Oily side chains, charges of both signs and exposed backbone lie close together at this site on a putative HTH3-family transcriptional regulator from Corynebacterium. An antibody Fv covering its helices and loops must fit their shape while compensating the polar groups it strips of water. All structures and binding effects here are predicted by computation, not measured.

Target: MTLTSPTTTDHNQDDNADSVIIPAPHPGEILKLGFLEPLAITQYRLAKDLGVSESQISRLVRGQIGLSASLAVRLAAYFGNSAEFWVGIQESHDLFHARQNTDISNIPS

Starting Fv: VH: EVTLKESGPALVKPTQTLTLTCTFSGFSLSESLSNVGWIRQPPGKALEWLANIAGLDEKFYNPSLKNRLTISKDTSKNQVVLTMTNMDPVDTATYYCARRLPGSFKVWGQGTMVTVSS VL: DIQMTQSPSSLSASVGDRVTITCLASEDIEKFLAWYQQKPGKAPKLLIYAADSLESGVPSRFSGSGSGTDYTLTISSLQPEDFATYYCQQNLETPFTFGGGTKVEIK

Here is the predicted structure of the unmutated complex.
């Protein structure tokens, strides 16, 4: 199971550039599929070890809430990666969806 | 069961570069977001963390040794490699690799003793 | 960098004694602390992670406590196999730093 980041899309040299758009996954999905499942860590155990509510972890994993900077710092300490890794996933997710859902046709260039 | 084993030279001369290899059994580096570190211990002294390599090749180094250390994964050989340049007699130590699981270094290799002398 | 000050550096104790080892962090480490046991010629063995969580297979006479900067490892009734050196380590941020160690010896 390979963890991927949507921020690295520069290897596409296909004539069908639109067909290779890579969605920016929600950080909750990265947490579940990239970390919890491969390491066999339950959401209950994660919440206990991070000192946060099970409800917060469950909502995050289901994509119902975003990843806060505070939780990013806790996840980084827990998994031994950087807070920038987690914040970057949230940022890429937010920008991907903002570009899909924001009309900029009326903005002067 | 996951196991780790360090390999490398037992004796290194001052100024030479040390290359240590940590070989994994019981899981594949290519199939997991493994987090692997190197820790050393001079004879009779405390443990000192050297470096970690996390998932997606993110690397962390002890700042006191940063210019001397390089850590990498070789997934085709299921290995993590540490190089340390400009060795000095004060670098004589047992070198351990260890897999970091959340909150700790849980799985350790047996260690390899490296002596730096003329 | 977060410094870990461990005390005492050594202690002598008898089988059956209650032993307490302390670890002081230079800043709040939010319970991101592990305790290891090391016997001569062997690799460290994880005892406690997250300040107070007992690793699988570790006897219940070992316990960890603390928060903020102050942490404690307790052995409730020392056994012959517990004579070893103990290290704390903060896992909050790199560089992951260890305490200086506490050698527990037979009185």
């Amino acid at each position: 199971m390979t963890l991927t980041s949507p921020t690295t899309t520069d290897h596409n040299q296909d004539d069908n550039a639109d067909s290779v758009i890579i969605p920016a996954p929600h950080p909750g999905e990265i947490l579940k599929l990239g970390f919890l499942e491969p390491l066999a860590i339950t959401q209950y155990r994660l919440a206990k070890d991070l000192g946060v509510s099970e409800s917060q972890i469950s909502r995050l994993v289901r994509g119902q809430i975003g990843l806060s900077a505070s939780l990013a710092v806790r996840l980084a300490a827990y998994f031994g990666n950087s807070a920038e890794f987690w914040v970057g996933i949230q940022e890429s997710h937010d920008l991907f969806h903002a570009r899909q859902n924001t009309d900029i046709s009326n903005i002067p260039s | 069961e996951v196991t780790l084993k360090e390999s490398g030279p037992a004796l290194v001369k001052p100024t030479q570069t040390l290359t240590l290899t940590c070989t994994f059994s019981g899981f594949s580096l290519s199939e997991s977001l493994s987090n692997v570190g190197w820790i050393r211990q001079p004879p009779g002294k405390a443990l000192e963390w050297l470096a970690n390599i996390a998932g997606l090749d993110e690397k962390f180094y002890n700042p006191s040794l940063k210019n001397r250390l390089t850590i990498s994964k070789d997934t085709s050989k299921n290995q993590v490699v540490l190089t340390m340049t400009n060795m000095d007699p004060v670098d004589t130590a047992t070198y351990y690799c260890a897999r970091r699981l959340p909150g700790s270094f849980k799985v350790w290799g047996q260690g390899t003793m490296v002596t730096v002398s003329s | 960098d977060i410094q870990m000050t461990q005390s005492p550096s050594s202690l002598s104790a008898s089988v059956g004694d209650r032993v307490t080892i302390t670890c002081l962090a230079s800043e709040d480490i939010e319970k991101f602390l592990a305790w290891y046991q090391q016997k001569p010629g062997k690799a460290p063995k994880l005892l406690i992670y997250a300040a107070d969580s007992l690793e699988s297979g570790v006897p219940s006479r070992f316990s960890g406590s603390g928060s903020g900067t102050d942490y404690t490892l307790t052995i409730s009734s020392l056994q012959p196999e517990d004579f070893a050196t103990y290290y704390c380590q903060q896992n909050l941020e790199t560089p992951f730093t260890f305490g200086g160690g506490t050698k527990v010896e037979i009185k």

The prefixes H: and L: mark the antibody's heavy and light chains, and unprefixed residues belong to the target. Numbering is sequential along each chain.

Trial 1 applies H:S32->W/L:E30->L to the starting design. H:S32, in CDR-H1, has no lasting target contact, while L:E30, in CDR-L1, forms a salt bridge with R74. The variant's predicted affinity rises above that of the start, and it becomes the current lead. The tryptophan lies against I30, G34, F35 and F85 and hydrogen-bonds to the G34 backbone, whereas the leucine only grazes R74. Burying the indole plausibly outweighs the lost salt bridge, though neither mutation is tested alone.

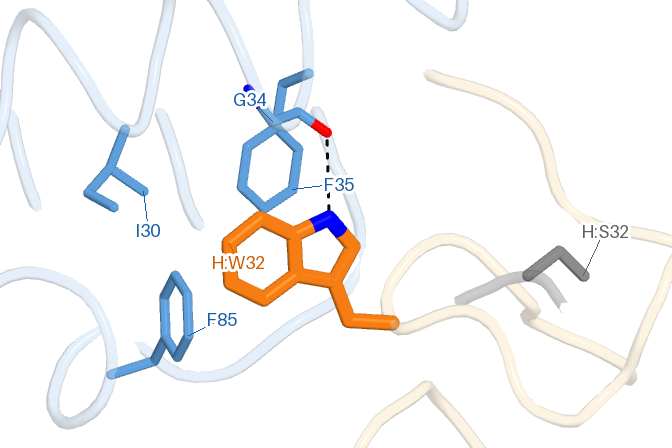
H:S32->W, with the old binder laid onto the new pose, the old side chain gray, the new one orange, and target I30, G34, F35 and F85 blue. Dashes in these pictures mark polar contacts in a single prediction; only those that persist from model to model count as bonds in the text.

Trial 2, H:R100->W, replaces a CDR-H3 arginine that hydrogen-bonds to the A77 backbone. Think of it as neutral for predicted binding, leaving the current lead in place. The tryptophan bonds to the Y78 backbone instead and rests against F79 and G80. Like arginine, it offers a flat group with a hydrogen-bond donor, which may explain the even exchange.

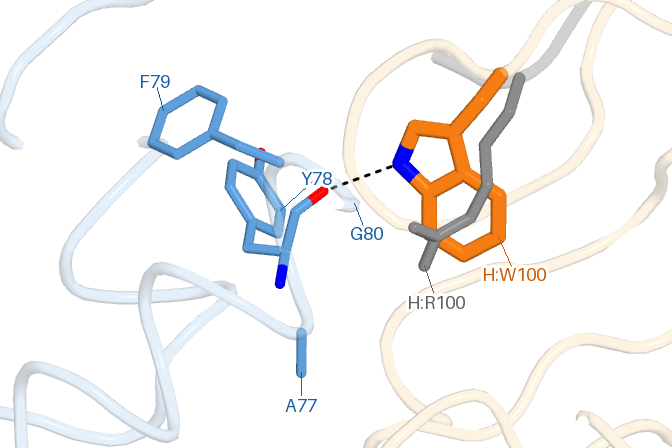
H:R100->W beside target A77, Y78, F79 and G80.

Trial 3 makes L:S53->K in CDR-L2, where the serine hydrogen-bonds to K48 and D49. Modelled binding after the mutation: reduced. Those bonds disappear, as does the neighboring salt bridge from L:D52 to K48. The lysine puts its positive charge near K48, so repulsion probably adds to the cost.

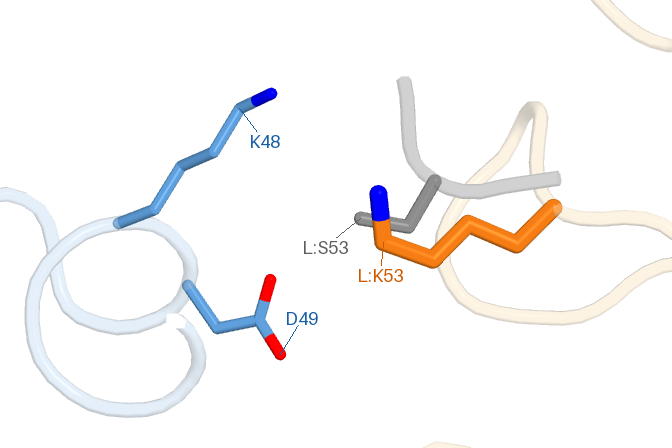
L:S53->K with target K48 and D49.

Trial 4 combines H:L33->A/H:F60->N. The CDR-H1 leucine nestles against F35, P38 and L39, and the CDR-H2 phenylalanine against N81. Computed affinity sinks below that of the current lead. Alanine still meets F35 and L39 but misses P38, and asparagine finds no steady partner. Lost nonpolar packing is a likely cause, at either position or both.

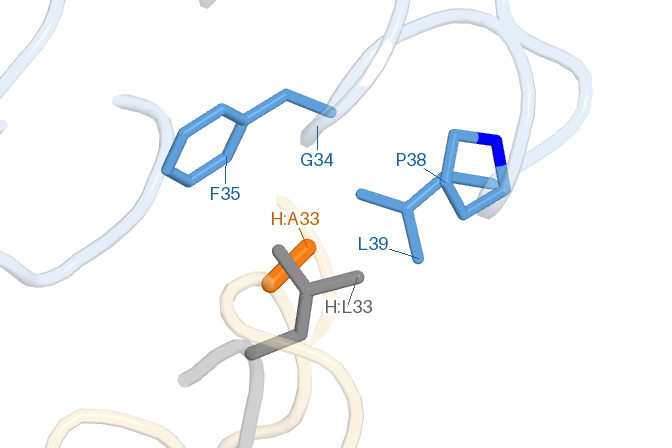
H:L33->A with target G34, F35, P38 and L39.

Trial 5, H:S104->A, alters a CDR-H3 serine with no persistent target contact. Think of this as a predicted upgrade to binding, carried forward in the current lead. The alanine also stays clear of the target, so contacts do not explain the gain. An effect on the loop's own conformation is possible.

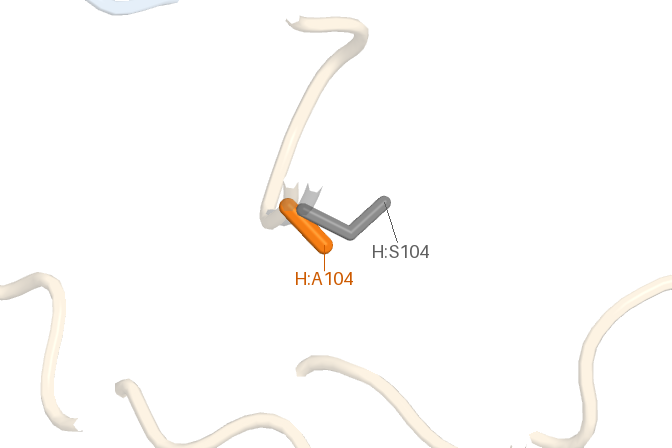
H:S104->A, with no target residue close enough to draw.

Trial 6 introduces L:D52->T/L:S53->N in CDR-L2. In the current lead, the aspartate pairs with K48 and the serine hydrogen-bonds to R45 and D49. Binding is expected to weaken. Asparagine preserves the serine's bonds, but threonine does not engage the target, and L:A50 loses contact with D49. The missing salt bridge is a reasonable suspect, although the mutations are not separated.

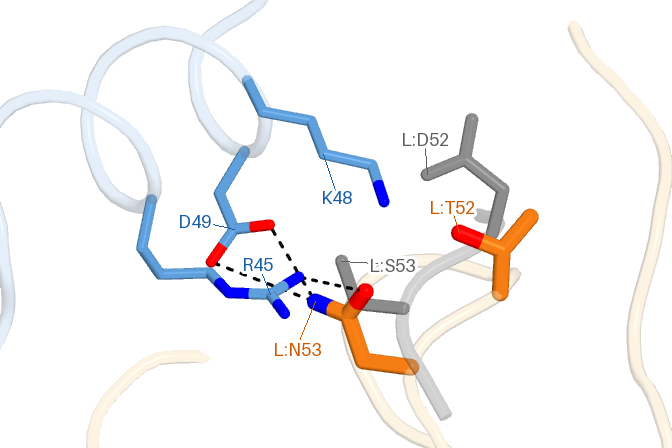
L:D52->T/L:S53->N facing target R45, K48 and D49.

Trial 7 is H:W32->M/H:R100->L, changing the tryptophan that covers G34 and F35 and the arginine bonded to the A77 backbone. The variant's modelled affinity falls below the current lead's. Methionine retains only F35, and leucine merely brushes G80. Both the reduced surface and the absent hydrogen-bond donor could contribute.

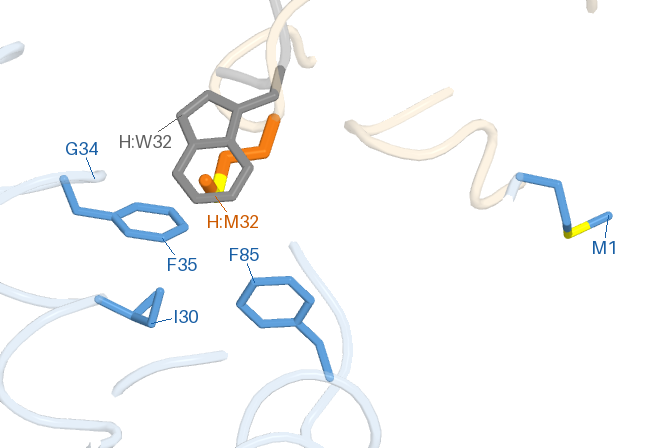
H:W32->M with target M1, I30, G34, F35 and F85.

Trial 8 makes L:N91->L in CDR-L3, where the asparagine has only glancing contact with A77. Count it as an upgrade to computed binding, and the variant as the current lead. Leucine touches A77 just as lightly, so the contacts offer no explanation. A nonpolar side chain may cost less to shield from water here, or sit better among the antibody's own loops.

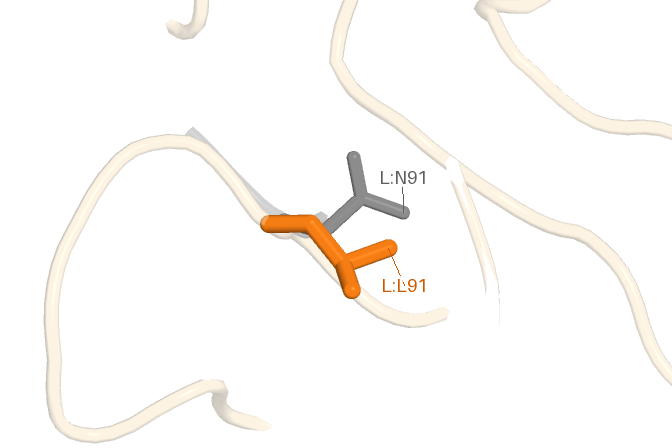
L:N91->L, with no target residue near enough to be shown.

Trial 9, H:G103->V, adds a side chain where the CDR-H3 backbone hydrogen-bonds to the backbone of Y78. Predicted binding afterward: sharply reduced. Valine leans on Y78, but the backbone bond is gone, and the light chain loses packing against D49, L50 and R74. Glycine probably permits a close approach or a backbone shape that a branched residue cannot match.

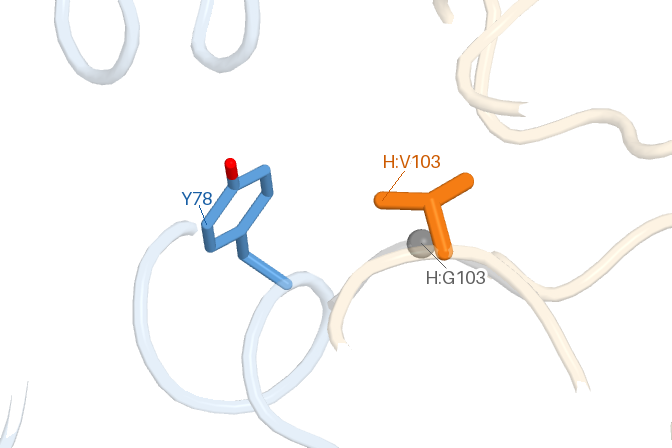
H:G103->V next to target Y78.

Trial 10 tests L:F32->N, replacing a CDR-L1 ring that lies against L50, R74, A77 and Y78. Predicted affinity stays about level with the current lead, which is retained. Asparagine only skims A77 and Y78, but L:L30 now meets R74 and L:K31 hydrogen-bonds to the K48 backbone. These neighbors may make up for the ring.

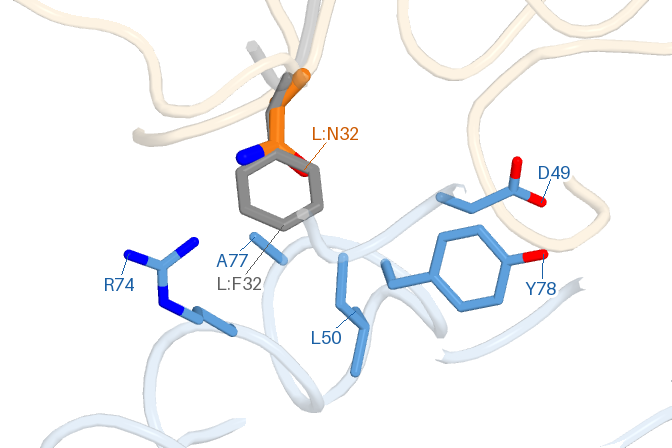
L:F32->N with target D49, L50, R74, A77 and Y78.

Trial 11, L:S53->H, replaces the serine bonded to R45 and D49. Think of it as a large downgrade to modelled binding. Histidine scarcely reaches D49, and the salt bridge between L:D52 and K48 is lost, as it is with lysine. Since histidine is usually uncharged, bulk alone may be enough to disturb this polar network.

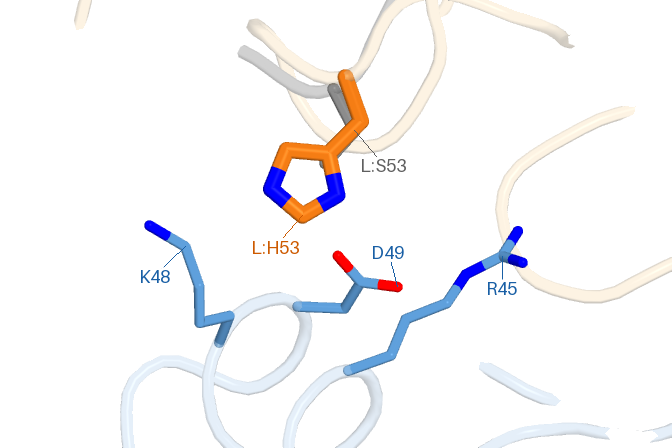
L:S53->H with target R45, K48 and D49.

Trial 12 joins H:W32->S/L:S53->K. In the current lead, the tryptophan contacts target residues L3, G34 and F35, and the light-chain serine bonds to R45 and D49. Binding is predicted to be much weaker. H:S32 has no steady contact, L:K53 only grazes R45 and D49, and the salt bridge to K48 breaks again. The drop is larger than for the lysine alone on an earlier lead, which suggests that the tryptophan matters too.

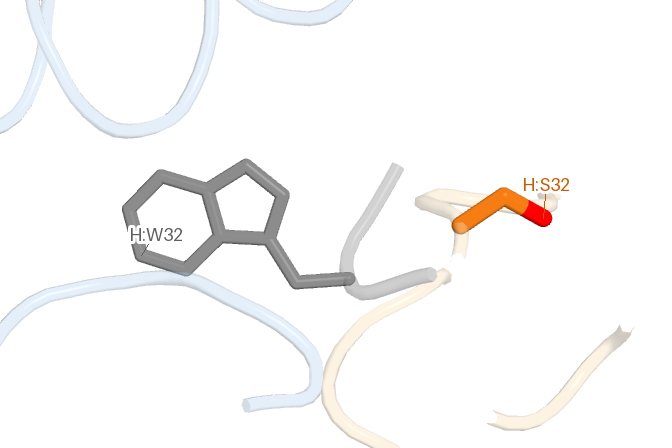
H:W32->S, with the old binder laid onto the new pose and no target residue close enough to draw.

Trial 13 makes H:R100->L by itself, at the arginine that bonds to the A77 backbone. The variant's computed affinity sinks far below the current lead's. Leucine makes only faint contact with G80 and has no side-chain donor. Given that tryptophan is tolerated, the position seems to need a bond to the target backbone more than a positive charge.

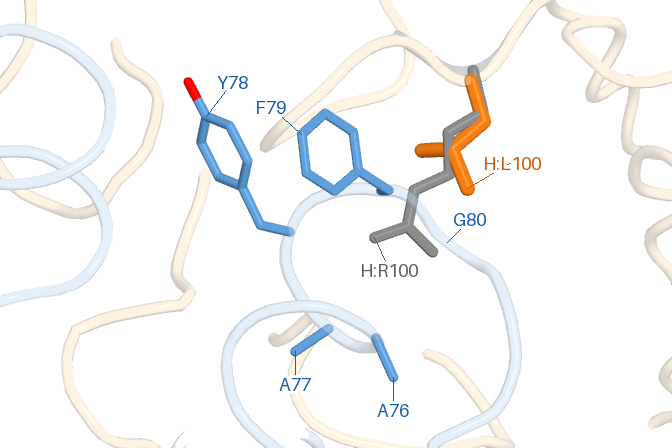
H:R100->L beside target A76, A77, Y78, F79 and G80.

Trial 14, H:L56->N, changes a CDR-H2 leucine resting against P6 in a target loop. Regard it as a downgrade to predicted binding. Asparagine leaves P6 and only brushes F85. The two side chains are similar in size, so the loss probably reflects an amide's poor match to nonpolar rings.

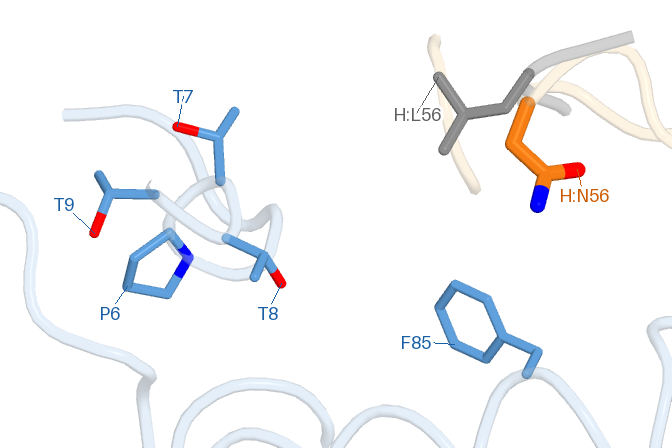
H:L56->N with target P6, T7, T8, T9 and F85.

Trial 15 pairs H:R100->K/L:L92->Y. The arginine bonds to the backbone of A77, a residue that the CDR-L3 leucine lightly touches. Computed binding after these mutations: greatly reduced. Lysine bonds to the Y78 backbone and meets G80, tyrosine reaches V73, and L:S53 loses its bond to R45. A donor may not suffice without the flat surface of arginine or tryptophan, but the tyrosine could equally be responsible.

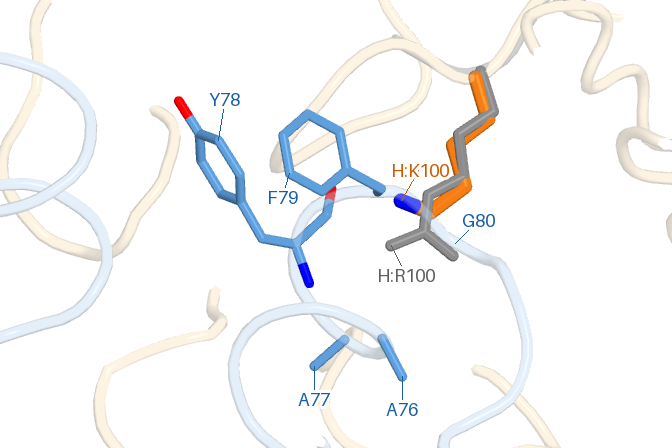
H:R100->K beside target A76, A77, Y78, F79 and G80.

Trial 16 is H:N35->Q/L:L92->K, altering a CDR-H1 asparagine bonded to the G80 backbone and the leucine that skims A77. Predicted affinity drops far below that of the current lead. Glutamine bonds to the backbones of F79 and G80, while lysine hardly engages A77. The pose shifts, however, and contacts with P38, S82 and R45 are lost. The longer amide may displace the antibody, though the lysine's share is unknown.

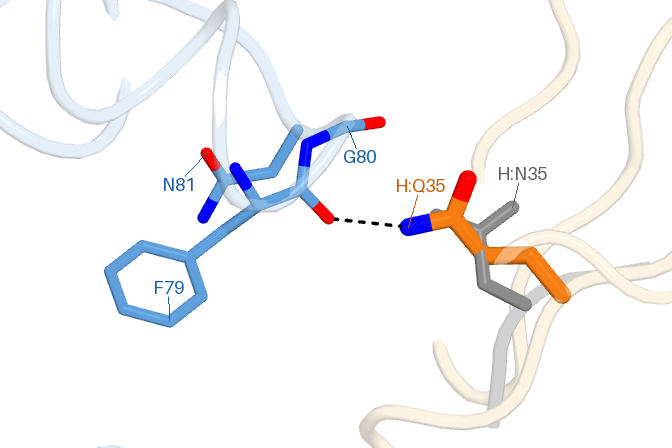
H:N35->Q with target F79, G80 and N81.

The best design overall is the lead from trial 8, which carries H:S32->W/H:S104->A/L:E30->L/L:N91->L. It is predicted to bind far better than the start, with a confidently modelled interface.

Final Fv: VH: EVTLKESGPALVKPTQTLTLTCTFSGFSLSEWLSNVGWIRQPPGKALEWLANIAGLDEKFYNPSLKNRLTISKDTSKNQVVLTMTNMDPVDTATYYCARRLPGAFKVWGQGTMVTVSS VL: DIQMTQSPSSLSASVGDRVTITCLASEDILKFLAWYQQKPGKAPKLLIYAADSLESGVPSRFSGSGSGTDYTLTISSLQPEDFATYYCQQLLETPFTFGGGTKVEIK

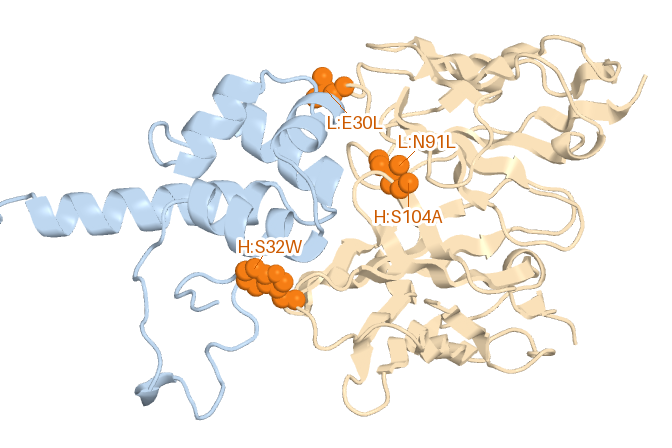
The whole final complex, with the target pale blue, the binder pale orange and the side chains that differ from the start as orange spheres.

For this target, the predictions favor large nonpolar side chains over the helical patch around F35 and L39, supplied by H:W32 and H:L33. H:P102, never varied, continues that cover across L39, I41, Y78 and F79, while H:L56 and H:F60 lie against target loops. Along the backbone from A77 to G80, they favor well-placed hydrogen bonds: a flat donor such as arginine or tryptophan at H:100, glycine at H:103 and, less certainly, the short amide of H:N35. The charged patch of R45, K48 and D49 is best served by acidic L:D52 beside small, polar L:S53. Alanine at H:104 and leucine at L:91 help for reasons the contacts do not reveal, whereas the ring of L:F32 appears replaceable.

The changes to avoid, on these predictions, are leucine at H:100, a branched residue at H:103, bulky or positive residues at L:53, and trading the heavy chain's nonpolar contacts for smaller or more polar side chains.